Shaping a nanobody against a putative phage metallopeptidase

A tryptophan on a helix is the landmark of this site on a putative phage metallopeptidase domain-containing protein. Aliphatic side chains surround it, and neighboring strands add tyrosines and a histidine. The structures and binding effects described here, however plausible, were computed and never measured.

Target sequence: MPIKYYEAPDVKRRVDRIIHQLDLAHISPQLVYCCRSRGSKSRYVVARIHGRRRIWQEVLNLPPAYVIEVISERYDRLAEVDQEKTLIHELLHIPKGFAGGFRPHKGYVTREIVERLYTKLQRNKPGNL

Starting nanobody: QVQLQESGGGLVQAGGSLRLSCAASGRTDNIAVMAWFRQTPGKEREFVAAIIWRFNVSLYADSVKGRLTISRGNAKNTVSLQMNVLKPDDTAVYYCAAIRETPTSVHAYWGQGTQVTVSS

The two are predicted to dock like this:
């Protein structure tokens, strides 16, 4: 079965909330998109972040964007705390300047940083969002 | 090598709806993106919406979010633009566009456009 991709409005709502509550000012929520996939053969990957190729911007003048893919078979089984940490992890790959590359794990996307940001998220969580 | 044919344009009253369609033919293997742009006389062509084909992810310009919806059509290599709550400012020629991408080449293709006129 080939990999199938679906809309993920639930993931998008959560990503938008995380960006807002953590005040990730370098990220434009309108340029971050979300999808889910089924049929992945990866045994370990829960989510991926994809940057839109620079060449597409050159040939068609599309706005820059990032796509967060959650792999439904793994992501949907996680507790909410781990789903949120997963999304924080992916968002940390987005560089300042929104330049279309990715920040590496070392120095930018570490377990310690994700845990700290998750703690901050819990303190800032509005009661009805 | 890729031909794009728009349809569904026309005259509609403000607040009304239209559905545009675009079909790709010719060398349609490896279409990576299908998109809508629009242009009014004397202004630059502006981005409206796009689908990244592999992920089925829809992108929108800020000016049209919530009113316009891009989706895959029922026919192969077809996209639709559902246009709701239309305003006179939406009056434009709407162009379908596509990106065909192979490991060695990337090209953009344009349709001829379809006129949408929204009267007050």
């Amino acid at each position: 079965m080939p990999i199938k991709y679906y809309e993920a409005p639930d993931v998008k709502r959560r990503v938008d909330r995380i960006i807002h509550q953590l005040d990730l000012a370098h990220i434009s929520p309108q340029l971050v998109y979300c999808c889910r996939s089924r049929g992945s053969k990866s045994r370990y990957v829960v989510a991926r972040i994809h940057g839109r190729r620079r060449i597409w911007q050159e040939v068609l003048n599309l706005p820059p964007a990032y796509v967060i893919e959650v792999i439904s078979e793994r992501y949907d089984r996680l507790a909410e705390v781990d789903q949120e940490k997963t999304l924080i992890h992916e968002l940390l790959h987005i560089p300042k300047g929104f330049a279309g590359g990715f920040r590496p794990h070392k120095g930018y996307v570490t377990r310690e940083i994700v845990e700290r940001l998750y703690t901050k998220l819990q303190r800032n969580k509005p009661g009805n969002l | 090598q890729v031909q794009l044919q728009e349809s569904g344009g026309g005259l509609v009253q403000a607040g009304g709806s239209l559905r545009l369609s675009c079909a790709a033919s010719g060398r349609t293997d490896n279409i990576a993106v299908m998109a809508w742009f629009r242009q009014t006389p004397g202004k630059e062509r502006e981005f409206v919406a796009a689908i990244i084909w592999r992920f089925n992810v829809s992108l929108y310009a800020d000016s049209v979010k919530g009113r316009l919806t891009i989706s895959r059509g029922n026919a192969k290599n077809t996209v639709s633009l559902q246009m709701n709550v239309l305003k006179p400012d939406d009056t434009a020629v709407y162009y379908c566009a596509a990106i065909r991408e192979t490991p060695t080449s990337v090209h953009a293709y344009w349709g001829q456009g379809t006129q949408v006129t929204v009267s007050s």

Residues are numbered sequentially along each chain, without an antibody scheme. In the starting model, binder V33 in CDR1 and I52 in CDR2 rested on the tryptophan, target W56. CDR2 residues F55, V57 and L59 covered the strands, CDR3 residues I99 and V106 lay along the helix, and framework residues F37 and F47 met target L60 and L62, respectively. Each variant was compared with the parent sequence, meaning the best design up to that point.

The first variant combined R54K in CDR2 with I99V in CDR3. Binder R54 had grazed target Y5, and I99 had rested on target V59 and L60. The variant scored far above the start and became the parent sequence. K54 now lay against target Y5, while V99 kept both helix contacts and added target I55. Slightly smaller side chains may have let the loops settle closer, though neither swap was tested alone.

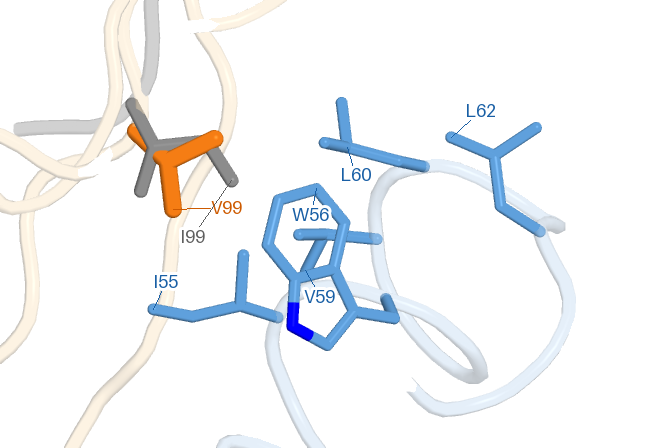
Binder swap I99V beside target I55, V59 and L60, with the old side chain gray, the new one orange and target residues blue. Throughout, dashed lines are the polar contacts of just the one model drawn; the text follows the consensus of the predictions, so the two can differ.

Next came A50W and V57I, both in CDR2, where A50 touched target W56 and V57 touched target Y33. The modelled interface deteriorated severely, and the pair was dropped. No reliable binding arrangement emerged. A tryptophan probably could not fit where a methyl group had met W56, although the isoleucine may also have contributed.

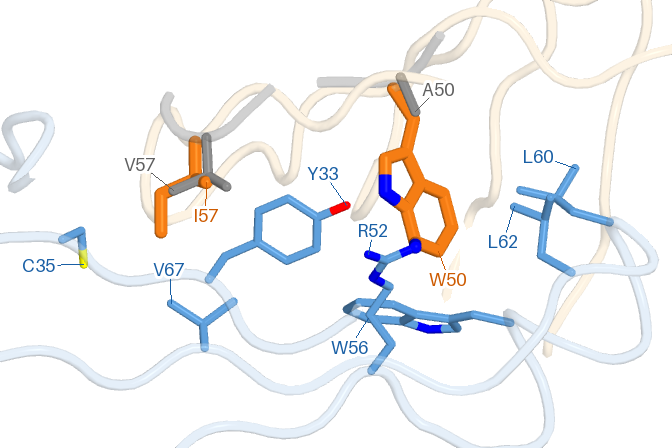
Binder swaps A50W and V57I near target Y33, W56 and V67.

Another CDR2 variant paired A50S with S58Y, replacing the alanine against target W56 and a serine that only brushed target Y33. It scored far below the parent sequence, which was retained. The binder could not be placed with confidence. A hydroxyl may have been costly in the nonpolar contact with W56, or the bulky tyrosine may have disturbed the fit.

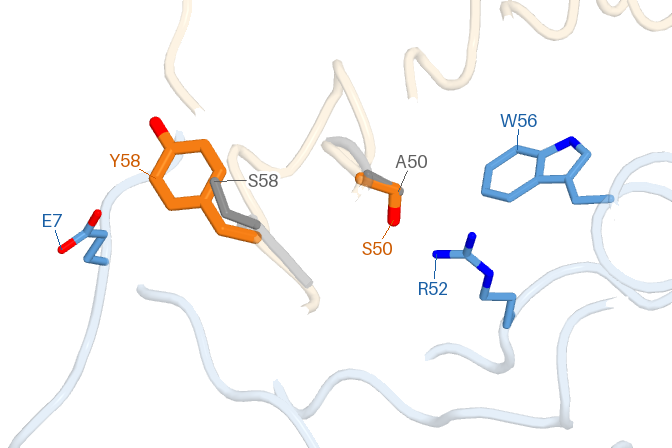
Binder swaps A50S and S58Y with target E7, R52 and W56.

F55Y and L59V altered the CDR2 surface facing the strands. F55 had contacted target Y5, C35, H50 and V67, and L59 had spanned target Y33 and W56. The calculation disfavored the pair, and it was not kept. Both new residues preserved those contacts, and Y55 added a hydrogen bond to target H50, so the contacts do not explain the decline. Burying a hydroxyl or shortening the leucine may have cost more than the bond returned.

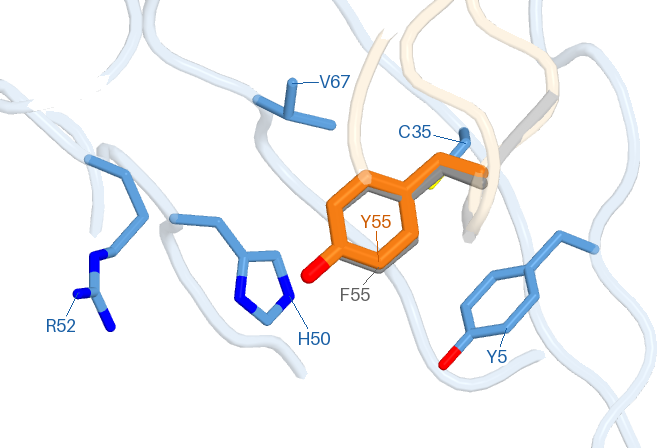
Binder swap F55Y among target Y5, C35, H50 and V67.

A50M and K54Y replaced the CDR2 residues lying against target W56 and Y5, respectively. This variant was far inferior by the score and was discarded. With no dependable model of the complex, the cause was uncertain, but crowding at binder position 50 was again plausible.

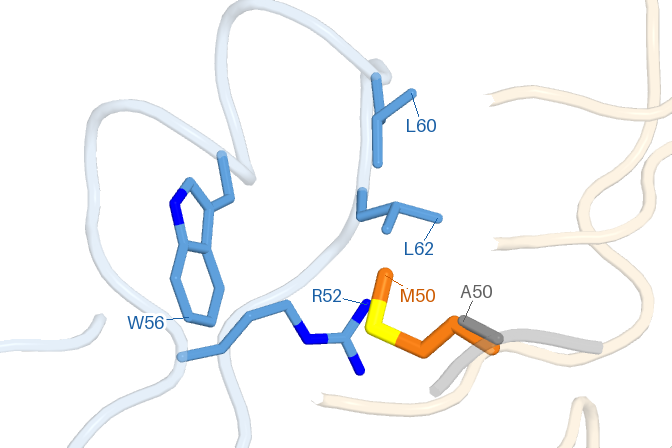
Binder swap A50M near target W56, L60 and L62.

F55L in CDR2 was combined with E101D in CDR3. F55 sat among target Y5, C35, H50 and V67, while E101 touched target I55 and formed a salt bridge with target R52. The modelled interface improved, and both swaps entered the parent sequence. L55 gave up target C35, but neighboring binder V57 gained target C35 and V67. D101 kept the salt bridge and the I55 contact, and also pressed against R52. The leucine may have made room for V57, and the shorter acid may have fitted more snugly.

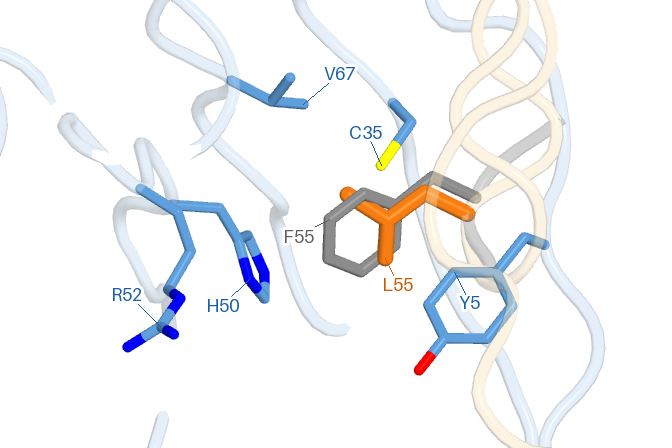
Binder swap F55L with target Y5, C35, H50 and V67.

The same positions then received L55V and D101Y. L55 had touched target Y5, H50 and V67, and D101 had engaged target R52 and I55. The pair was expected to hurt binding greatly and was set aside. It yielded no trustworthy placement. Valine may have been too short to reach the strands, while tyrosine replaced a compact acid with a large neutral ring.

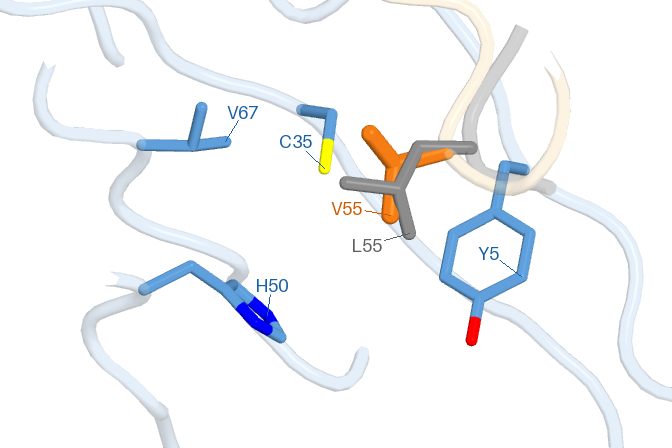
Binder swap L55V beside target Y5, H50 and V67.

L59R in CDR2 came with H107G in CDR3. L59 lay across target Y33 and W56, whereas H107 only skimmed target V59. The variant scored above the parent sequence and replaced it. R59 kept the leucine's partners, reached target L62 and A65, and hydrogen-bonded to the backbone of target P63. G107 remained marginal. Elsewhere, binder F37 lost target L62, V106 lost target I55, and D101 lost its salt bridge. Arginine plausibly suited this spot because its long stem covered nonpolar surface while its tip reached the loop backbone, though the glycine's share was unknown.

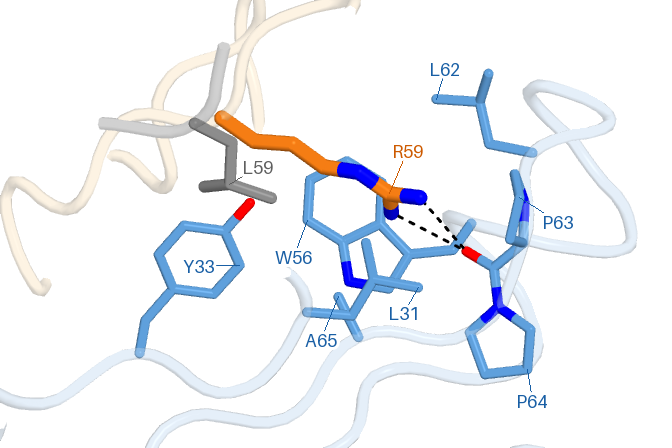
Binder swap L59R with target Y33, W56, L62, P63 and A65.

A50L and I52M changed two CDR2 residues that met target W56, with I52 also touching target R52. The calculation strongly disfavored them, and neither was kept. L50 made only glancing contact with target W56 and L62, and M52 kept W56 but exchanged R52 for target V67. Binder R59 lost target W56 and L62 while gaining packing against P63, and target I55 passed from binder V33 to V106. These shifts suggested that the new side chains had disrupted the fit around the tryptophan.

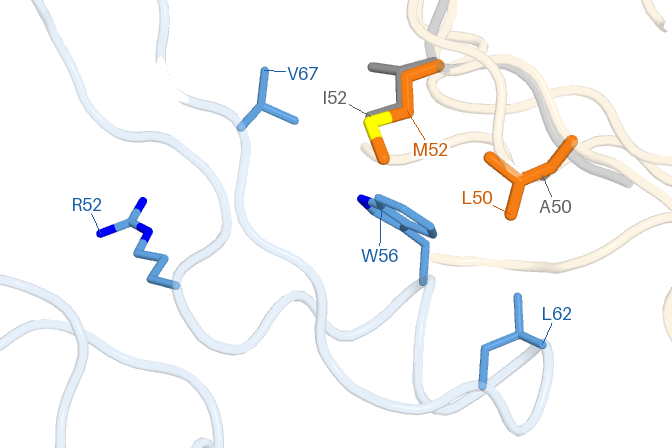
Binder swaps A50L and I52M around target R52, W56, L62 and V67.

I52E and V99K introduced charges into CDR2 and CDR3. I52 had leaned on target R52 and W56, and V99 on target I55, V59 and L60. The variant scored far below the parent sequence and was abandoned. No convincing complex was predicted. Either charge would probably have had to shed water against a largely nonpolar surface.

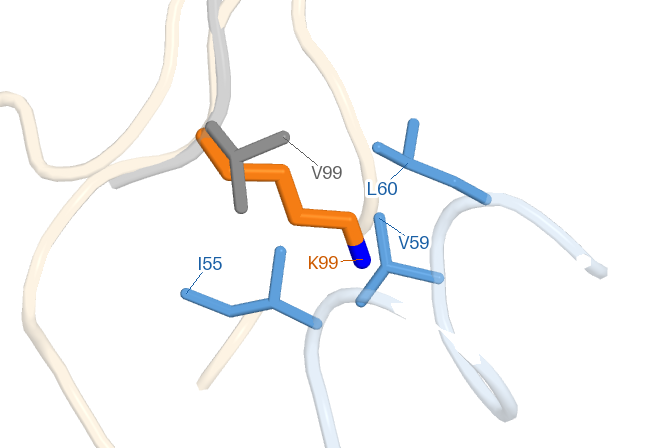
Binder swap V99K, overlaid on the parent's pose, with target I55, V59 and L60.

N30G in CDR1 accompanied V106I in CDR3. N30 had no consistent target partner, and V106 touched target R54 and V59. The score was essentially unchanged, so the parent sequence stood. G30 likewise found no steady partner. I106 added target I55 as binder D101 lost it, an exchange that may have cancelled out.

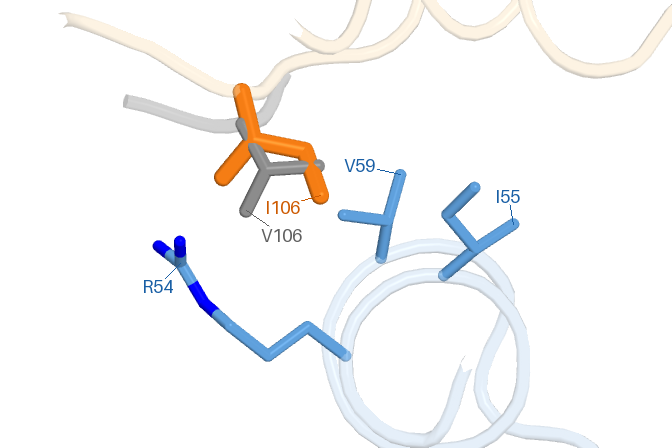
Binder swap V106I beside target R54, I55 and V59.

V106I was also paired with S58A in CDR2, replacing the valine on target R54 and V59 and the serine at the edge of target Y33. This variant scored about level with the parent sequence and was not adopted. A58 stayed peripheral, and I106 again took over target I55 from D101. Together, the two variants suggested that isoleucine was tolerated here without a net benefit.

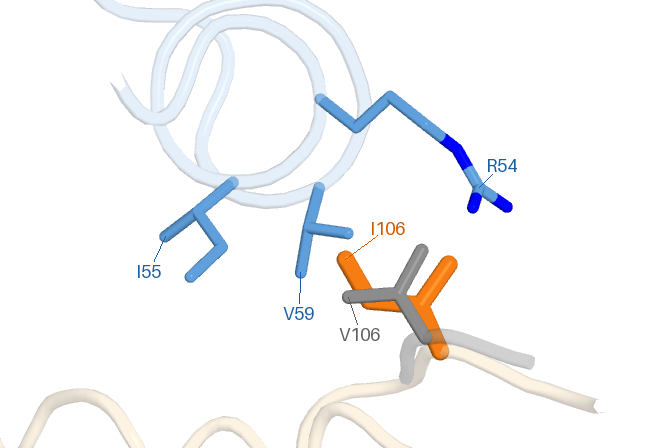
Binder swap V106I, from the variant carrying S58A, with target R54, I55 and V59.

V106L and G107Y changed adjacent CDR3 residues. V106 contacted target R54 and V59, and G107 lightly brushed the latter. The modelled interface deteriorated sharply, leaving the parent sequence in place. The binder's position was too uncertain to assign contacts. Leucine's different branching may have fitted the helix poorly, or the loop may have lacked room for tyrosine.

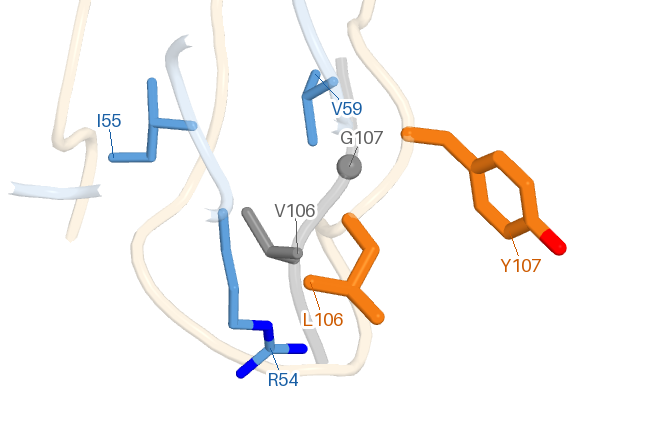
Binder swaps V106L and G107Y, overlaid on the parent's pose, near target R54, I55 and V59.

L55M and D101M put methionines into CDR2 and CDR3. L55 had met target Y5, H50 and V67, and D101 had met target I55. The variant was inferior by the score and was not carried forward. M55 added target C35 and M101 kept I55, but binder K54 lost its packing against target Y5. That loss, or the cost of ordering two flexible side chains, may have outweighed the gain.

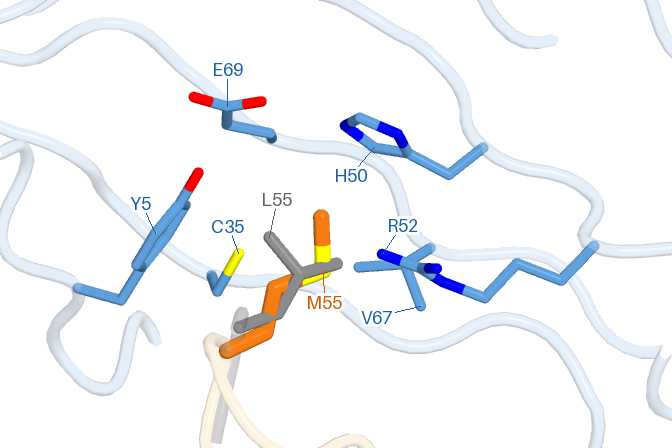
Binder swap L55M among target Y5, C35, H50 and V67.

L55F restored the original CDR2 ring, alongside V99Y in CDR3. L55 lay on target Y5, H50 and V67, and V99 on target I55, V59 and L60. The pair was expected to hurt binding, and the parent sequence was retained. F55 took target C35 back from binder V57. Y99 hydrogen-bonded to target R54 but lost L60. The backbone of binder S105 also bonded to target R54, which V106 no longer touched, and D101 regained its salt bridge to target R52 while losing I55. The added polar contacts apparently did not repay the lost packing.

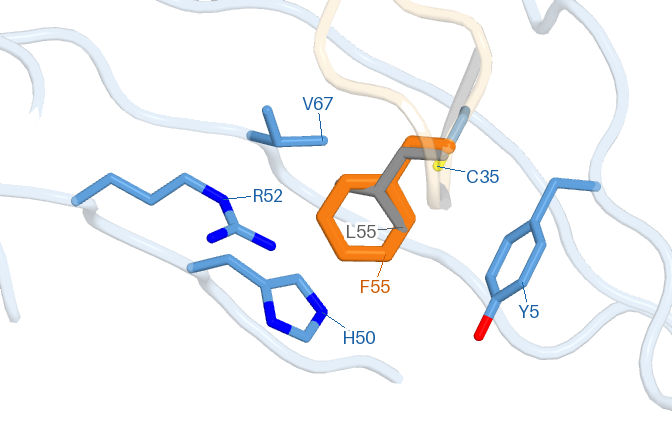
Binder swap L55F facing target Y5, C35, H50 and V67.

R59V in CDR2 was combined with V106Y in CDR3. R59 had reached target Y33, W56, L62, A65 and the P63 backbone, and V106 had rested on target R54 and V59. The calculation strongly disfavored this variant, and it was dropped. The new valine kept only Y33 and W56, and Y106 scarcely met target V59. Binder V33 gained target L60, but this seemed small compensation for contacts lost on both loop and helix.

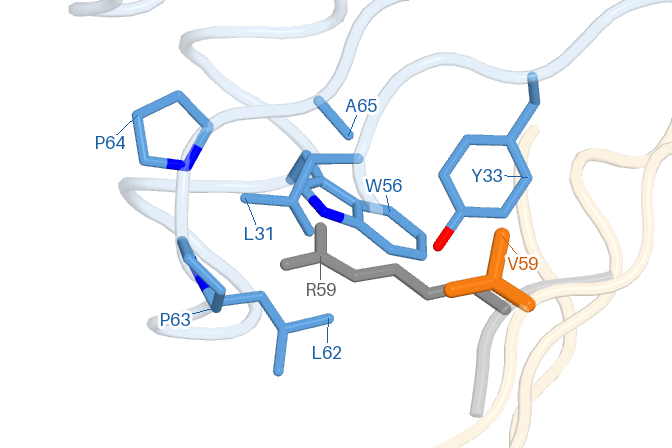
Binder swap R59V with target Y33, W56, L62, P63 and A65.

The best design overall carried R54K, F55L, L59R, I99V, E101D and H107G. It scored far above the starting nanobody, and its interface was predicted with confidence.

Final sequence: QVQLQESGGGLVQAGGSLRLSCAASGRTDNIAVMAWFRQTPGKEREFVAAIIWKLNVSRYADSVKGRLTISRGNAKNTVSLQMNVLKPDDTAVYYCAAVRDTPTSVGAYWGQGTQVTVSS

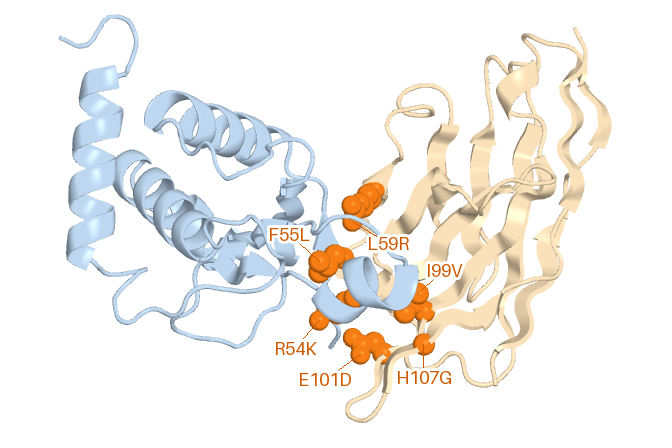
The whole final complex, with the target pale blue, the binder pale orange and side chains that differ from the start as orange spheres.

For this target, the predictions favored compact, mostly nonpolar packing around W56 and its helix. Binder V33, A50 and I52 surrounded the tryptophan, V99 covered target I55, V59 and L60, and framework F37 and F47 met target L60 and L62. Binder position 106 accepted valine or isoleucine. Over the strands, the favored combination was K54, L55 and V57, with a long arginine at binder position 59 extending to the backbone of target P63. Small residues, D101 and G107, were retained in CDR3. Because swaps came in pairs, each individual preference remains an inference.

The predictions argued against replacing binder A50, since every variant that did so scored far lower. They also disfavored variants with charges at binder positions 52 and 99, tyrosine in the CDR3 positions facing the helix, or a short valine at 55 or 59. An added hydrogen bond was no guarantee of a better score, and the one that was kept, from R59, came with broader packing by the same side chain.